Designing an antibody against a tetratricopeptide repeat protein

An arginine stood out on the target, a tetratricopeptide repeat protein from Actinomycetes. The starting antibody Fv engaged both its charge and its backbone through the light chain, while the heavy chain covered a neighbouring hydrophobic patch and a histidine-bearing loop. All structures and binding effects here were computed, and experiments would be needed to confirm them.

Target: MPTIYSATPVCSWRADLARAIPLYEATLSDFERVLGADHPHTLTCRNNLAYAYETAGDLGRAIPLFEATLAERERVLGPDHPSTLTSRNNLACAYRAAGDLSRAIPLYEATVSDCERVLGLHHPTTQVVQENLKAAIRRTQPGQRGRVDG

Starting antibody: VH: EVQLQQSGPGLVKPSQTLSLTCAISGDSVSNGINLWNWIRQSPSRGLEWLGRTDYDDGWYNDYAVSVKSRITINPDTSKNQFSLQLNSVTPEDTAVYYCARIVFVLVGFSLKLAEAVWGQGTMVTVSS VL: QAVVTQPASVSGSPGQSITISCTGTSSDVRYFNYVSWYQQHPGKAPKLIIYEVSKRPSGISYRFSGSKSGNTASLTISGLQAEDEANYYCSSSDNLKSFGGGTKVTVL

In silico complex, binder last:
């Protein structure tokens, strides 16, 4: 699961996704109007919208938004900023959800390395990315495929 | 209540740097709900937004394309101020300069304008 | 941001109503839900009098009202008074980034 930073109240996403997505689209438009497309708050809103699409199973819309968010955070905040590291994890999670382990695993590996260096081994974000990497690797192993615990 | 008090010289020579300061009372320059703007007004151009700064885990600047190569807006947390520097001025930069604060609040899923406060204005003439 | 145009001047007699138009030159009408209006007396800073098309900040007289139709927003001043003589600026948004050219209101 991606780590979510939200500027808005959150209720049950799975129960209300059909109603929630248009609201997050409108909120993103407001932040773009007020703060501009590359402002940190606008990027948080874009991340939240991408997560809503992913949760709804719309990876075709989720992945481009995660990619755009990562690119802007790298440019504005730098590659080592905690928000940038979170975006790398979130994109890797979206790739994994799409079954694209060939992109997910290298991105998790690079992100784990950078999280350990920047945030430390005990940081909750570092531990989340480590567990996500382990889960992605298990999905490549014979005998582990097709077992889903939901 | 938030108030903005401007200061700075009213006469600047061509090719020099225009420097103005906006002192804030009633809130902190680093309070992230605030958008701290500079706007200018001249008879030929009317009201023209120049740029702004705000704080969100670091300072973020947004500058108008027309002045982006020449402008710097700097917050000063120790003095609770923000400043305008405009480099390489010409007589076309002659204007009344205003600082302005705007605040948006998130109400449900919509950003709503909550406050707008302007400084008193500073007439700046660019002349030999 | 949408470019907006205003008439250069409008005049009226005391007690009458006047209307100032603000017309977008763009097909993107999203911004016209956030039209704002500013009043400026000579030598003073602009003062926000209408935001979100028709909302008045605290302390603004009910004589000032706003509306829109399509890509045209309107500011109406009813019961025109001498102190209403000023320049009036619309903005296609509420973010301070774009202003119309201004309308000088003259009270006859």
């Amino acid at each position: 699961m991606p780590t979510i930073y939200s500027a808005t109240p959150v209720c049950s996403w799975r129960a209300d996704l059909a109603r929630a997505i248009p609201l997050y689209e409108a909120t993103l438009s407001d932040f773009e109007r007020v703060l501009g497309a590359d402002h940190p708050h606008t990027l948080t809103c874009r991340n939240n919208l991408a997560y809503a699409y992913e949760t709804a199973g719309d990876l075709g819309r989720a992945i481009p938004l995660f990619e755009a968010t990562l690119a802007e955070r790298e440019r504005v905040l730098g590659p080592d900023h905690p928000s940038t590291l979170t975006s790398r994890n979130n994109l890797a999670c979206a790739y994994r959800a799409a079954g694209d382990l060939s992109r997910a695993i290298p991105l998790y590996e690079a992100t784990v390395s950078d999280c350990e260096r920047v945030l430390g081994l005990h940081h909750p974000t570092t531990q989340v990315v480590q567990e996500n990497l382990k889960a992605a690797i298990r999905r490549t192993q014979p005998g582990q495929r097709g077992r889903v615990d939901g | 209540e938030v108030q903005l008090q401007q200061s700075g010289p009213g006469l600047v020579k061509p090719s020099q740097t225009l420097s103005l300061t906006c002192a804030i009372s009633g809130d902190s320059v680093s309070n992230g709900i605030n958008l701290w703007n500079w706007i200018r007004q001249s008879p030929s151009r009317g009201l023209e937004w120049l740029g702004r700064t705000d704080y969100d885990d670091g300072w973020y600047n947004d500058y108008a394309v027309s002045v982006k190569s020449r402008i710097t807006i700097n917050p000063d947390t120790s003095k609770n101020q923000f400043s305008l520097q405009l480099n390489s001025v010409t007589p076309e930069d002659t204007a009344v300069y205003y600082c302005a604060r705007i605040v948006f609040v998130l109400v449900g899923f919509s950003l709503k304008l909550a406050e707008a406060v302007w400084g008193q204005g500073t007439m700046v003439t660019v002349s030999s | 941001q949408a470019v907006v145009t205003q008439p250069a001047s409008v005049s009226g007699s005391p007690g009458q109503s006047i209307t100032i138009s603000c017309t977008g030159t763009s097909s993107d009408v999203r911004y016209f839900n956030y039209v704002s209006w500013y009043q400026q007396h000579p030598g003073k800073a602009p003062k926000l009098i209408i935001y979100e098309v028709s909302k008045r900040p605290s302390g603004i007289s009910y004589r000032f009202s706003g509306s829109k139709s399509g890509n045209t927003a309107s500011l109406t001043i009813s019961g025109l008074q001498a102190e209403d003589e000023a320049n009036y600026y619309c903005s296609s948004s509420d973010n301070l980034k774009s202003f119309g050219g201004g309308t000088k209101v003259t009270v006859l």

Numbering ran sequentially along each chain, and residues without a chain label belong to the target. Each design was compared with its parent sequence, the best so far.

1. Heavy-chain Phe109→Leu and Leu111→Ile altered CDR-H3. The phenylalanine had rested against Leu23 and Tyr24, the leucine against Asp30, Phe31 and Val34. Predicted affinity was lower. No reliable pose emerged, but since both replacements were hydrophobic, shape probably mattered.

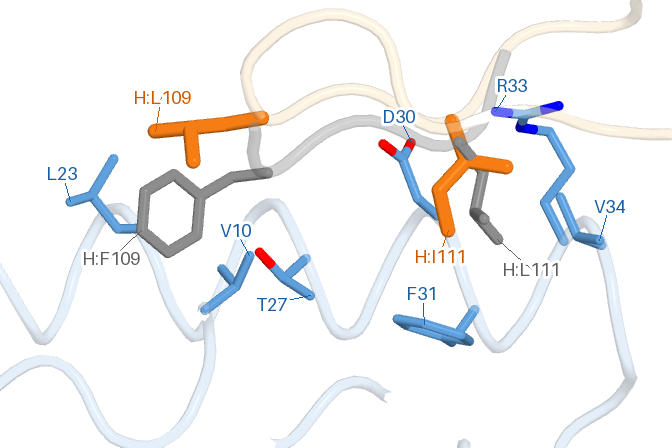
Heavy-chain Phe109→Leu and Leu111→Ile near Leu23, Asp30 and Phe31, with old side chains gray, new ones orange and target residues blue. Dashes in these pictures mark polar contacts in a single prediction; some don't hold up in repeat predictions, and the text doesn't count them.

2. Heavy-chain Asn34→Val replaced a CDR-H1 residue with no lasting target contact. The design was superior by the score and became the parent sequence. The valine made no steady contact either, but heavy-chain Ile33 now met Phe31 and Leu35, while heavy-chain Leu35 left the target's Leu35. The benefit may have come from repositioning a neighbour.

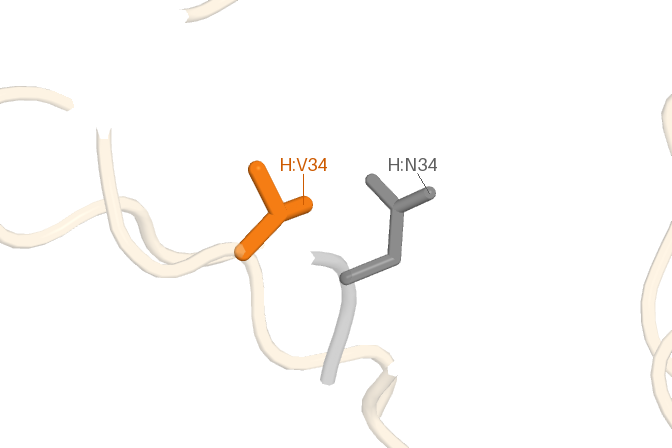
Heavy-chain Asn34→Val, with no target residue close enough to draw.

3. Heavy-chain Phe104→Ser and Phe109→Glu removed two CDR-H3 rings, the first touching Val34 and the second Leu23 and Tyr24. Predicted affinity was far lower, and the complex could not be modelled confidently. Polar replacements probably suited this hydrophobic surface poorly, though their effects were not separated.

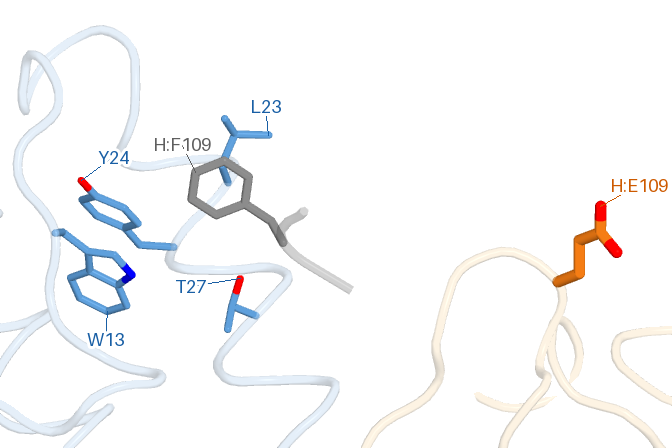
Heavy-chain Phe109→Glu, laid onto the earlier pose, beside Leu23, Tyr24 and Thr27.

4. Light-chain Asn95→Gln lengthened a CDR-L3 amide that had hydrogen-bonded to the Arg33 backbone. This proved inferior by the score. The glutamine lay against Val34 instead, and light-chain Tyr34 lost its bond to Asp30, although heavy-chain Asp56 gained one to the His41 backbone. The extra methylene apparently spoiled the amide's alignment.

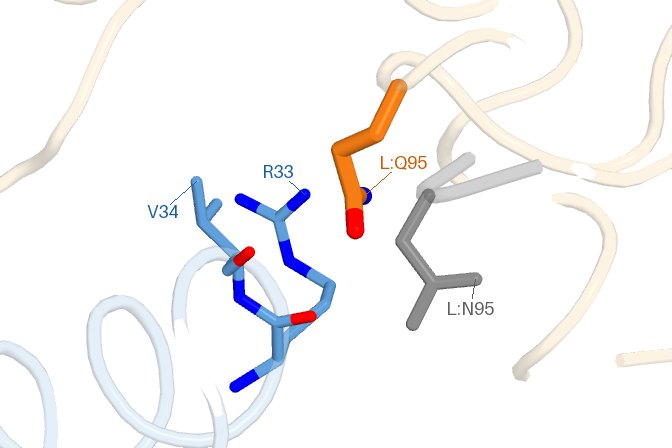
Light-chain Asn95→Gln beside Arg33 and Val34.

5. Heavy-chain Ile33→Val and Asp54→Arg came together. The isoleucine had touched Phe31 and Leu35, and the CDR-H2 aspartate had hydrogen-bonded to His39. The design was far inferior by the score, with no dependable pose. A shorter hydrophobic reach, a bulky positive charge beside the histidine, or both could have been responsible.

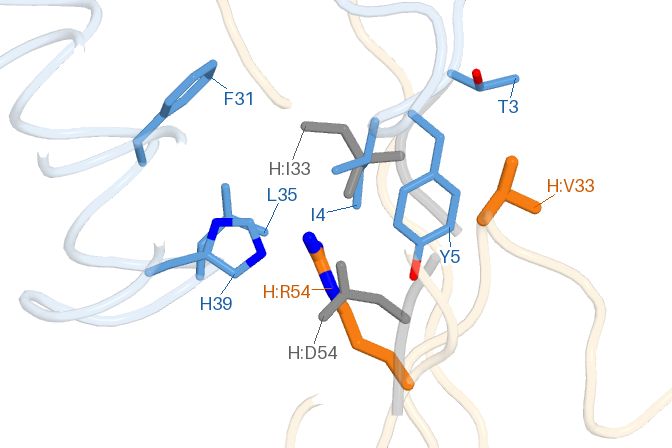
Heavy-chain Ile33→Val and Asp54→Arg near Phe31, Leu35 and His39.

6. Heavy-chain Val29→Ser put a small polar group at a CDR-H1 position lacking steady target contact. Predicted affinity was higher, and the mutation was carried forward. The pose shifted, but the serine found no regular partner, so the contacts left the gain unexplained.

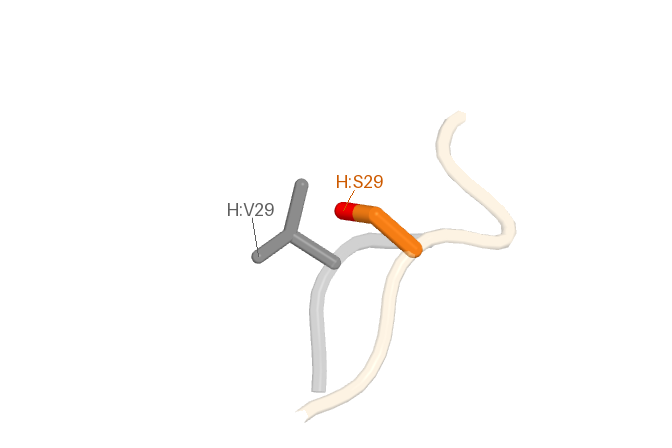
Heavy-chain Val29→Ser, with no target residue nearby.

7. Heavy-chain Arg52→Asp accompanied heavy-chain Phe109→His. The CDR-H2 arginine had bonded to the Val34 backbone, and the phenylalanine had covered Leu23 and Tyr24. The pair was inferior by the score. The aspartate made no steady contact; the histidine kept Leu23 and a backbone bond to Thr27 but lost Tyr24. Either loss could have mattered.

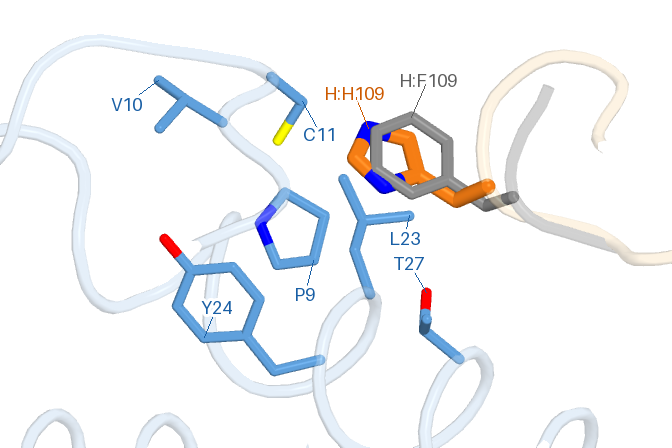
Heavy-chain Phe109→His beside Leu23, Tyr24 and Thr27.

8. Heavy-chain Asp56→Tyr was paired with light-chain Tyr31→Leu. The CDR-H2 aspartate had touched His39 and bonded to His41; the CDR-L1 tyrosine had leaned on Arg33. Predicted affinity was higher, and both mutations entered the parent sequence. The new tyrosine lay against Pro40 and His41 and hydrogen-bonded to Thr44, while the leucine had no stable contact. Heavy-chain Ile33 also reached His41, and heavy-chain Leu111 lost a backbone bond to Arg33. The new ring and hydroxyl plausibly helped, but neither mutation was tested alone.

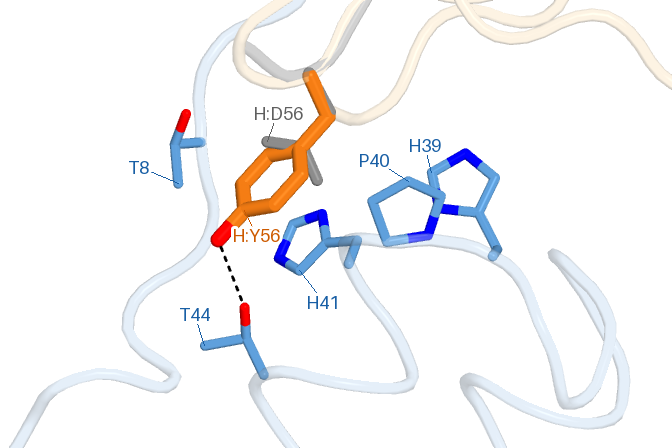
Heavy-chain Asp56→Tyr near Pro40, His41 and Thr44, with the old binder laid onto the new pose.

9. Heavy-chain Asn31→Asp added charge at a CDR-H1 position without a steady partner. Predicted affinity was about the same, so the parent sequence stayed. The pose moved and heavy-chain Leu106 reached Val10, to no evident benefit.

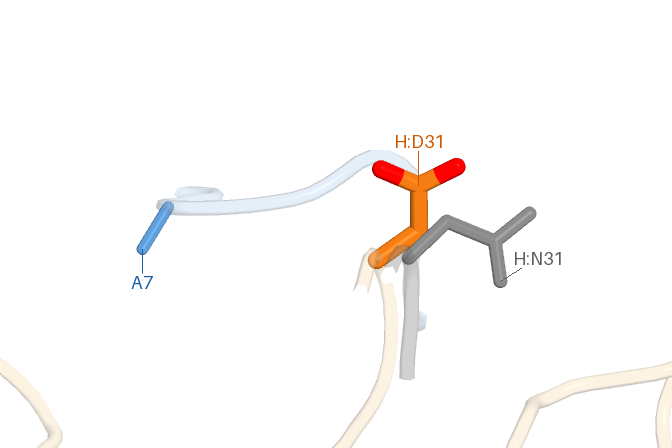
Heavy-chain Asn31→Asp near Ala7.

10. Heavy-chain Asp57→Glu extended a CDR-H2 residue that had only grazed His81. The design was comparable by the score and was not kept. The glutamate brushed Ser83, and heavy-chain Ile33 picked up Ile4. Keeping the same charge at the rim probably changed little.

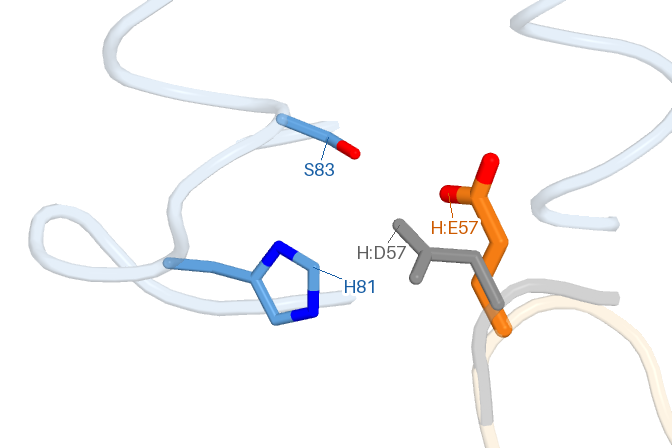
Heavy-chain Asp57→Glu near His81 and Ser83.

11. Heavy-chain Phe109→Gln and light-chain Asp94→Pro replaced the ring on Leu23 and Tyr24 and the acid paired with Arg33. Predicted affinity was lower. The glutamine touched Leu23 and Ala26, losing Tyr24 and the Thr27 bond, while the proline merely skimmed Arg33 and Val34. Heavy-chain Arg52 and light-chain Asn95 also lost their bonds to the target backbone. New packing elsewhere apparently could not repay these losses and the missing salt bridge.

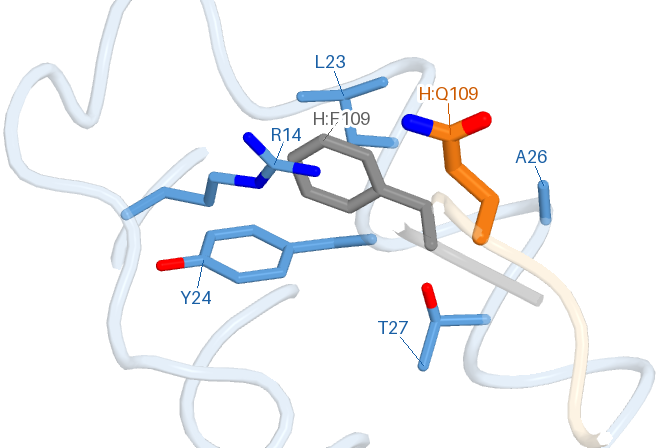
Heavy-chain Phe109→Gln beside Leu23, Tyr24 and Ala26.

12. Heavy-chain Ala116→Val enlarged a CDR-H3 residue with no persistent target contact. Predicted affinity hardly moved, and the alanine was retained. The added bulk likewise found no partner, which probably explained the indifference.

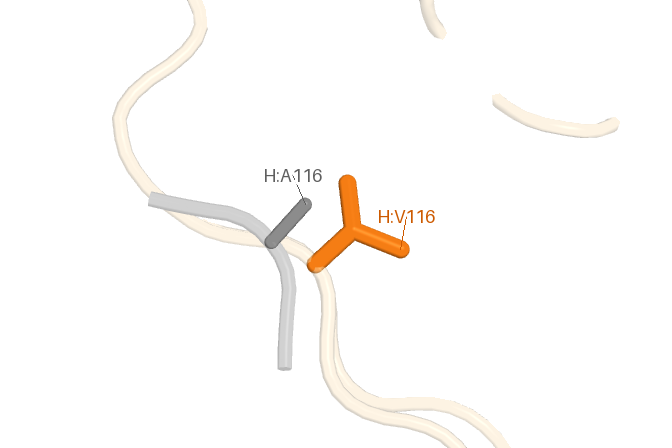
Heavy-chain Ala116→Val, with no target residue in range.

13. Light-chain Leu96→Asp made a CDR-L3 position acidic where the leucine had not steadily engaged the target. The design was roughly level by the score and was set aside. The aspartate also stayed unengaged, suggesting that charge without a partner offered little.

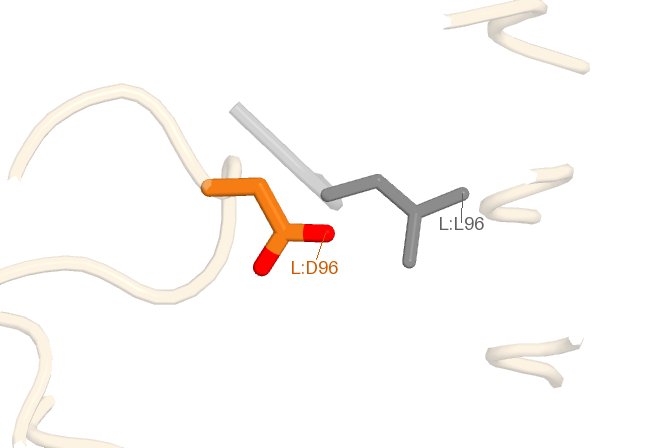
Light-chain Leu96→Asp, with no target residue close by.

14. Heavy-chain Leu106→Tyr changed a CDR-H3 residue that had lightly brushed Pro9, Thr27 and Phe31. The result was inferior by the score. The tyrosine met Ile4, Thr8 and Phe31, but the pose shifted: heavy-chain Ile33 traded Phe31 and His41 for Ile4, and heavy-chain Asp54 lost its packing against His39. The larger ring seemingly disrupted more useful contacts than it created.

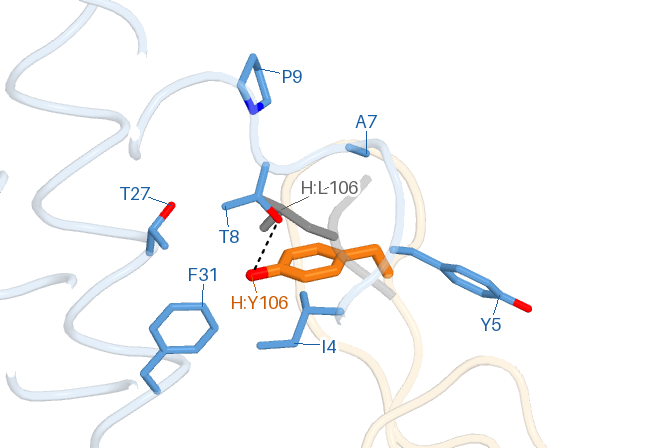
Heavy-chain Leu106→Tyr among Ile4, Thr8, Pro9 and Phe31.

15. Heavy-chain Leu111→Trp enlarged the side chain lying on Asp30, Phe31 and Val34. Predicted affinity came out lower. In a shifted pose, the tryptophan gained a backbone bond to Arg33 but lost Val34, and heavy-chain Phe109 lost Tyr24 and its Thr27 bond. The indole was probably too large to leave the loop seated as before.

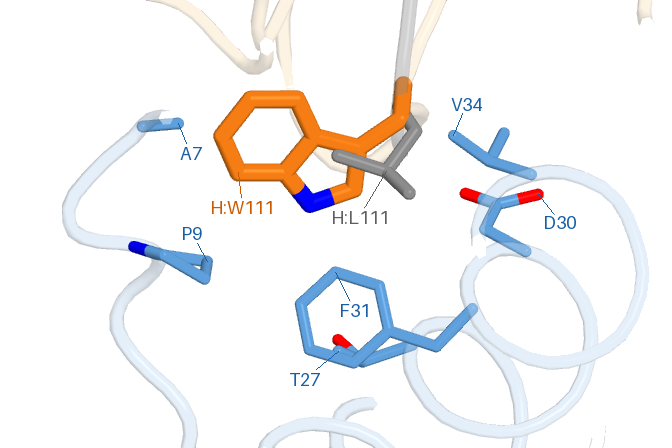
Heavy-chain Leu111→Trp beside Asp30, Phe31 and Val34.

16. Heavy-chain Trp36→Tyr and Ile102→Leu altered CDR-H1 and CDR-H3 residues that lacked steady target contacts. Predicted affinity was essentially unchanged, and neither was adopted. The pose shifted and heavy-chain Leu111 gained a backbone bond to Arg33, but both conservative replacements remained without partners.

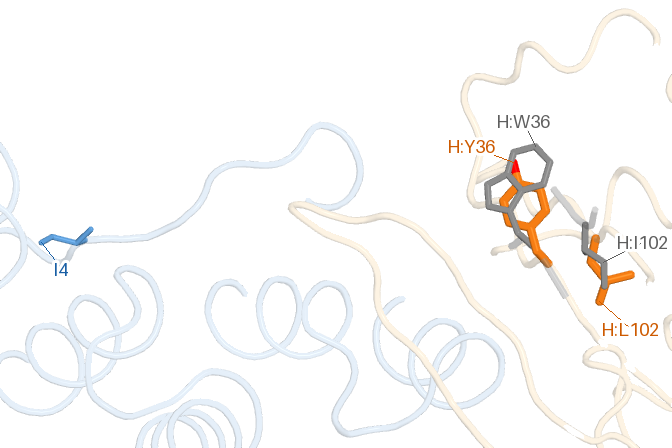
Heavy-chain Trp36→Tyr and Ile102→Leu, with Ile4 drawn.

17. Heavy-chain Gly32→Val and Asp54→Leu replaced a CDR-H1 glycine grazing Ser6 and the aspartate bonded to His39. Predicted affinity was far lower. The valine had no steady contact, the leucine turned to Leu35, and in the altered pose heavy-chain Ile33 lost Phe31 and His41. Losing the hydrogen bond, glycine's backbone freedom, or both may have unsettled the site.

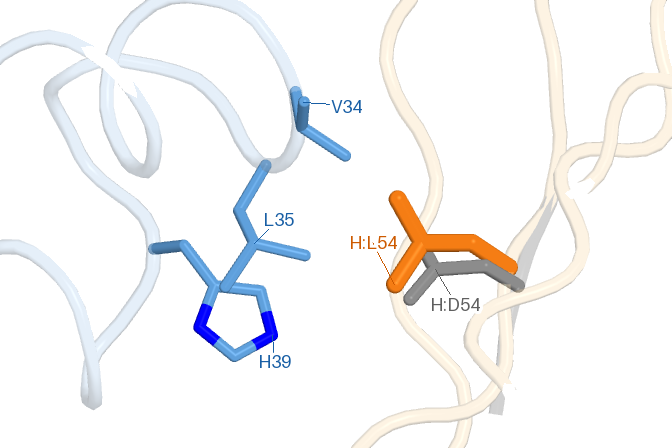
Heavy-chain Asp54→Leu near Val34, Leu35 and His39, with the old binder laid onto the new pose.

The best overall was design 8, carrying heavy-chain Val29→Ser, Asn34→Val and Asp56→Tyr with light-chain Tyr31→Leu. Its predicted affinity was far higher than the starting antibody's, and its interface was modelled with moderate confidence.

Final antibody: VH: EVQLQQSGPGLVKPSQTLSLTCAISGDSSSNGIVLWNWIRQSPSRGLEWLGRTDYYDGWYNDYAVSVKSRITINPDTSKNQFSLQLNSVTPEDTAVYYCARIVFVLVGFSLKLAEAVWGQGTMVTVSS VL: QAVVTQPASVSGSPGQSITISCTGTSSDVRLFNYVSWYQQHPGKAPKLIIYEVSKRPSGISYRFSGSKSGNTASLTISGLQAEDEANYYCSSSDNLKSFGGGTKVTVL

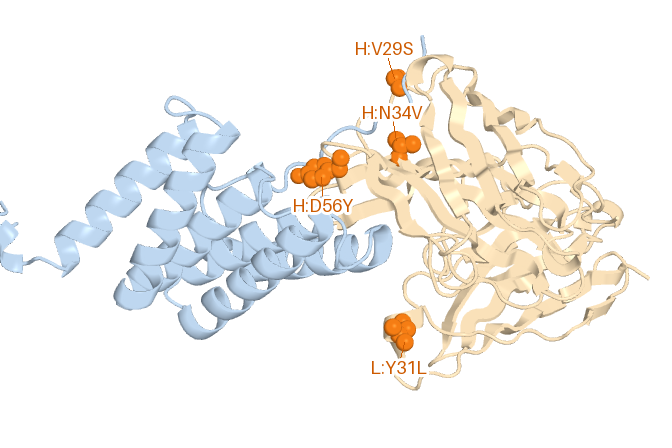
The final complex, with the target pale blue, the binder pale orange and side chains differing from the start as orange spheres.

Across the target's helical patch, the predictions favored well-fitted hydrophobic side chains: heavy-chain Phe109 on Leu23 and Tyr24, heavy-chain Leu111 on Phe31 and Val34, heavy-chain Phe104 on Val34, and heavy-chain Ile33 on Phe31 and Leu35. At the histidine-bearing loop, they favored heavy-chain Asp54 bonding to His39, with heavy-chain Tyr56 and Tyr60 offering rings to Pro40 and hydrogen bonds to Thr44 and Asp38, respectively. Arg33 was best served by an acid, light-chain Asp94, and a short amide, light-chain Asn95, while heavy-chain Arg52 held the adjacent backbone. Several of these preferences rested on paired mutations or on modelled contacts alone.

The predictions disfavored polar replacements for the CDR-H3 phenylalanines, larger rings at heavy-chain positions 106 and 111, and designs that gave up the His39 bond or the Arg33 salt bridge. They favored preserving those anchors, supported by serine at heavy-chain position 29 and valine at heavy-chain position 34, which helped without steadily touching the target.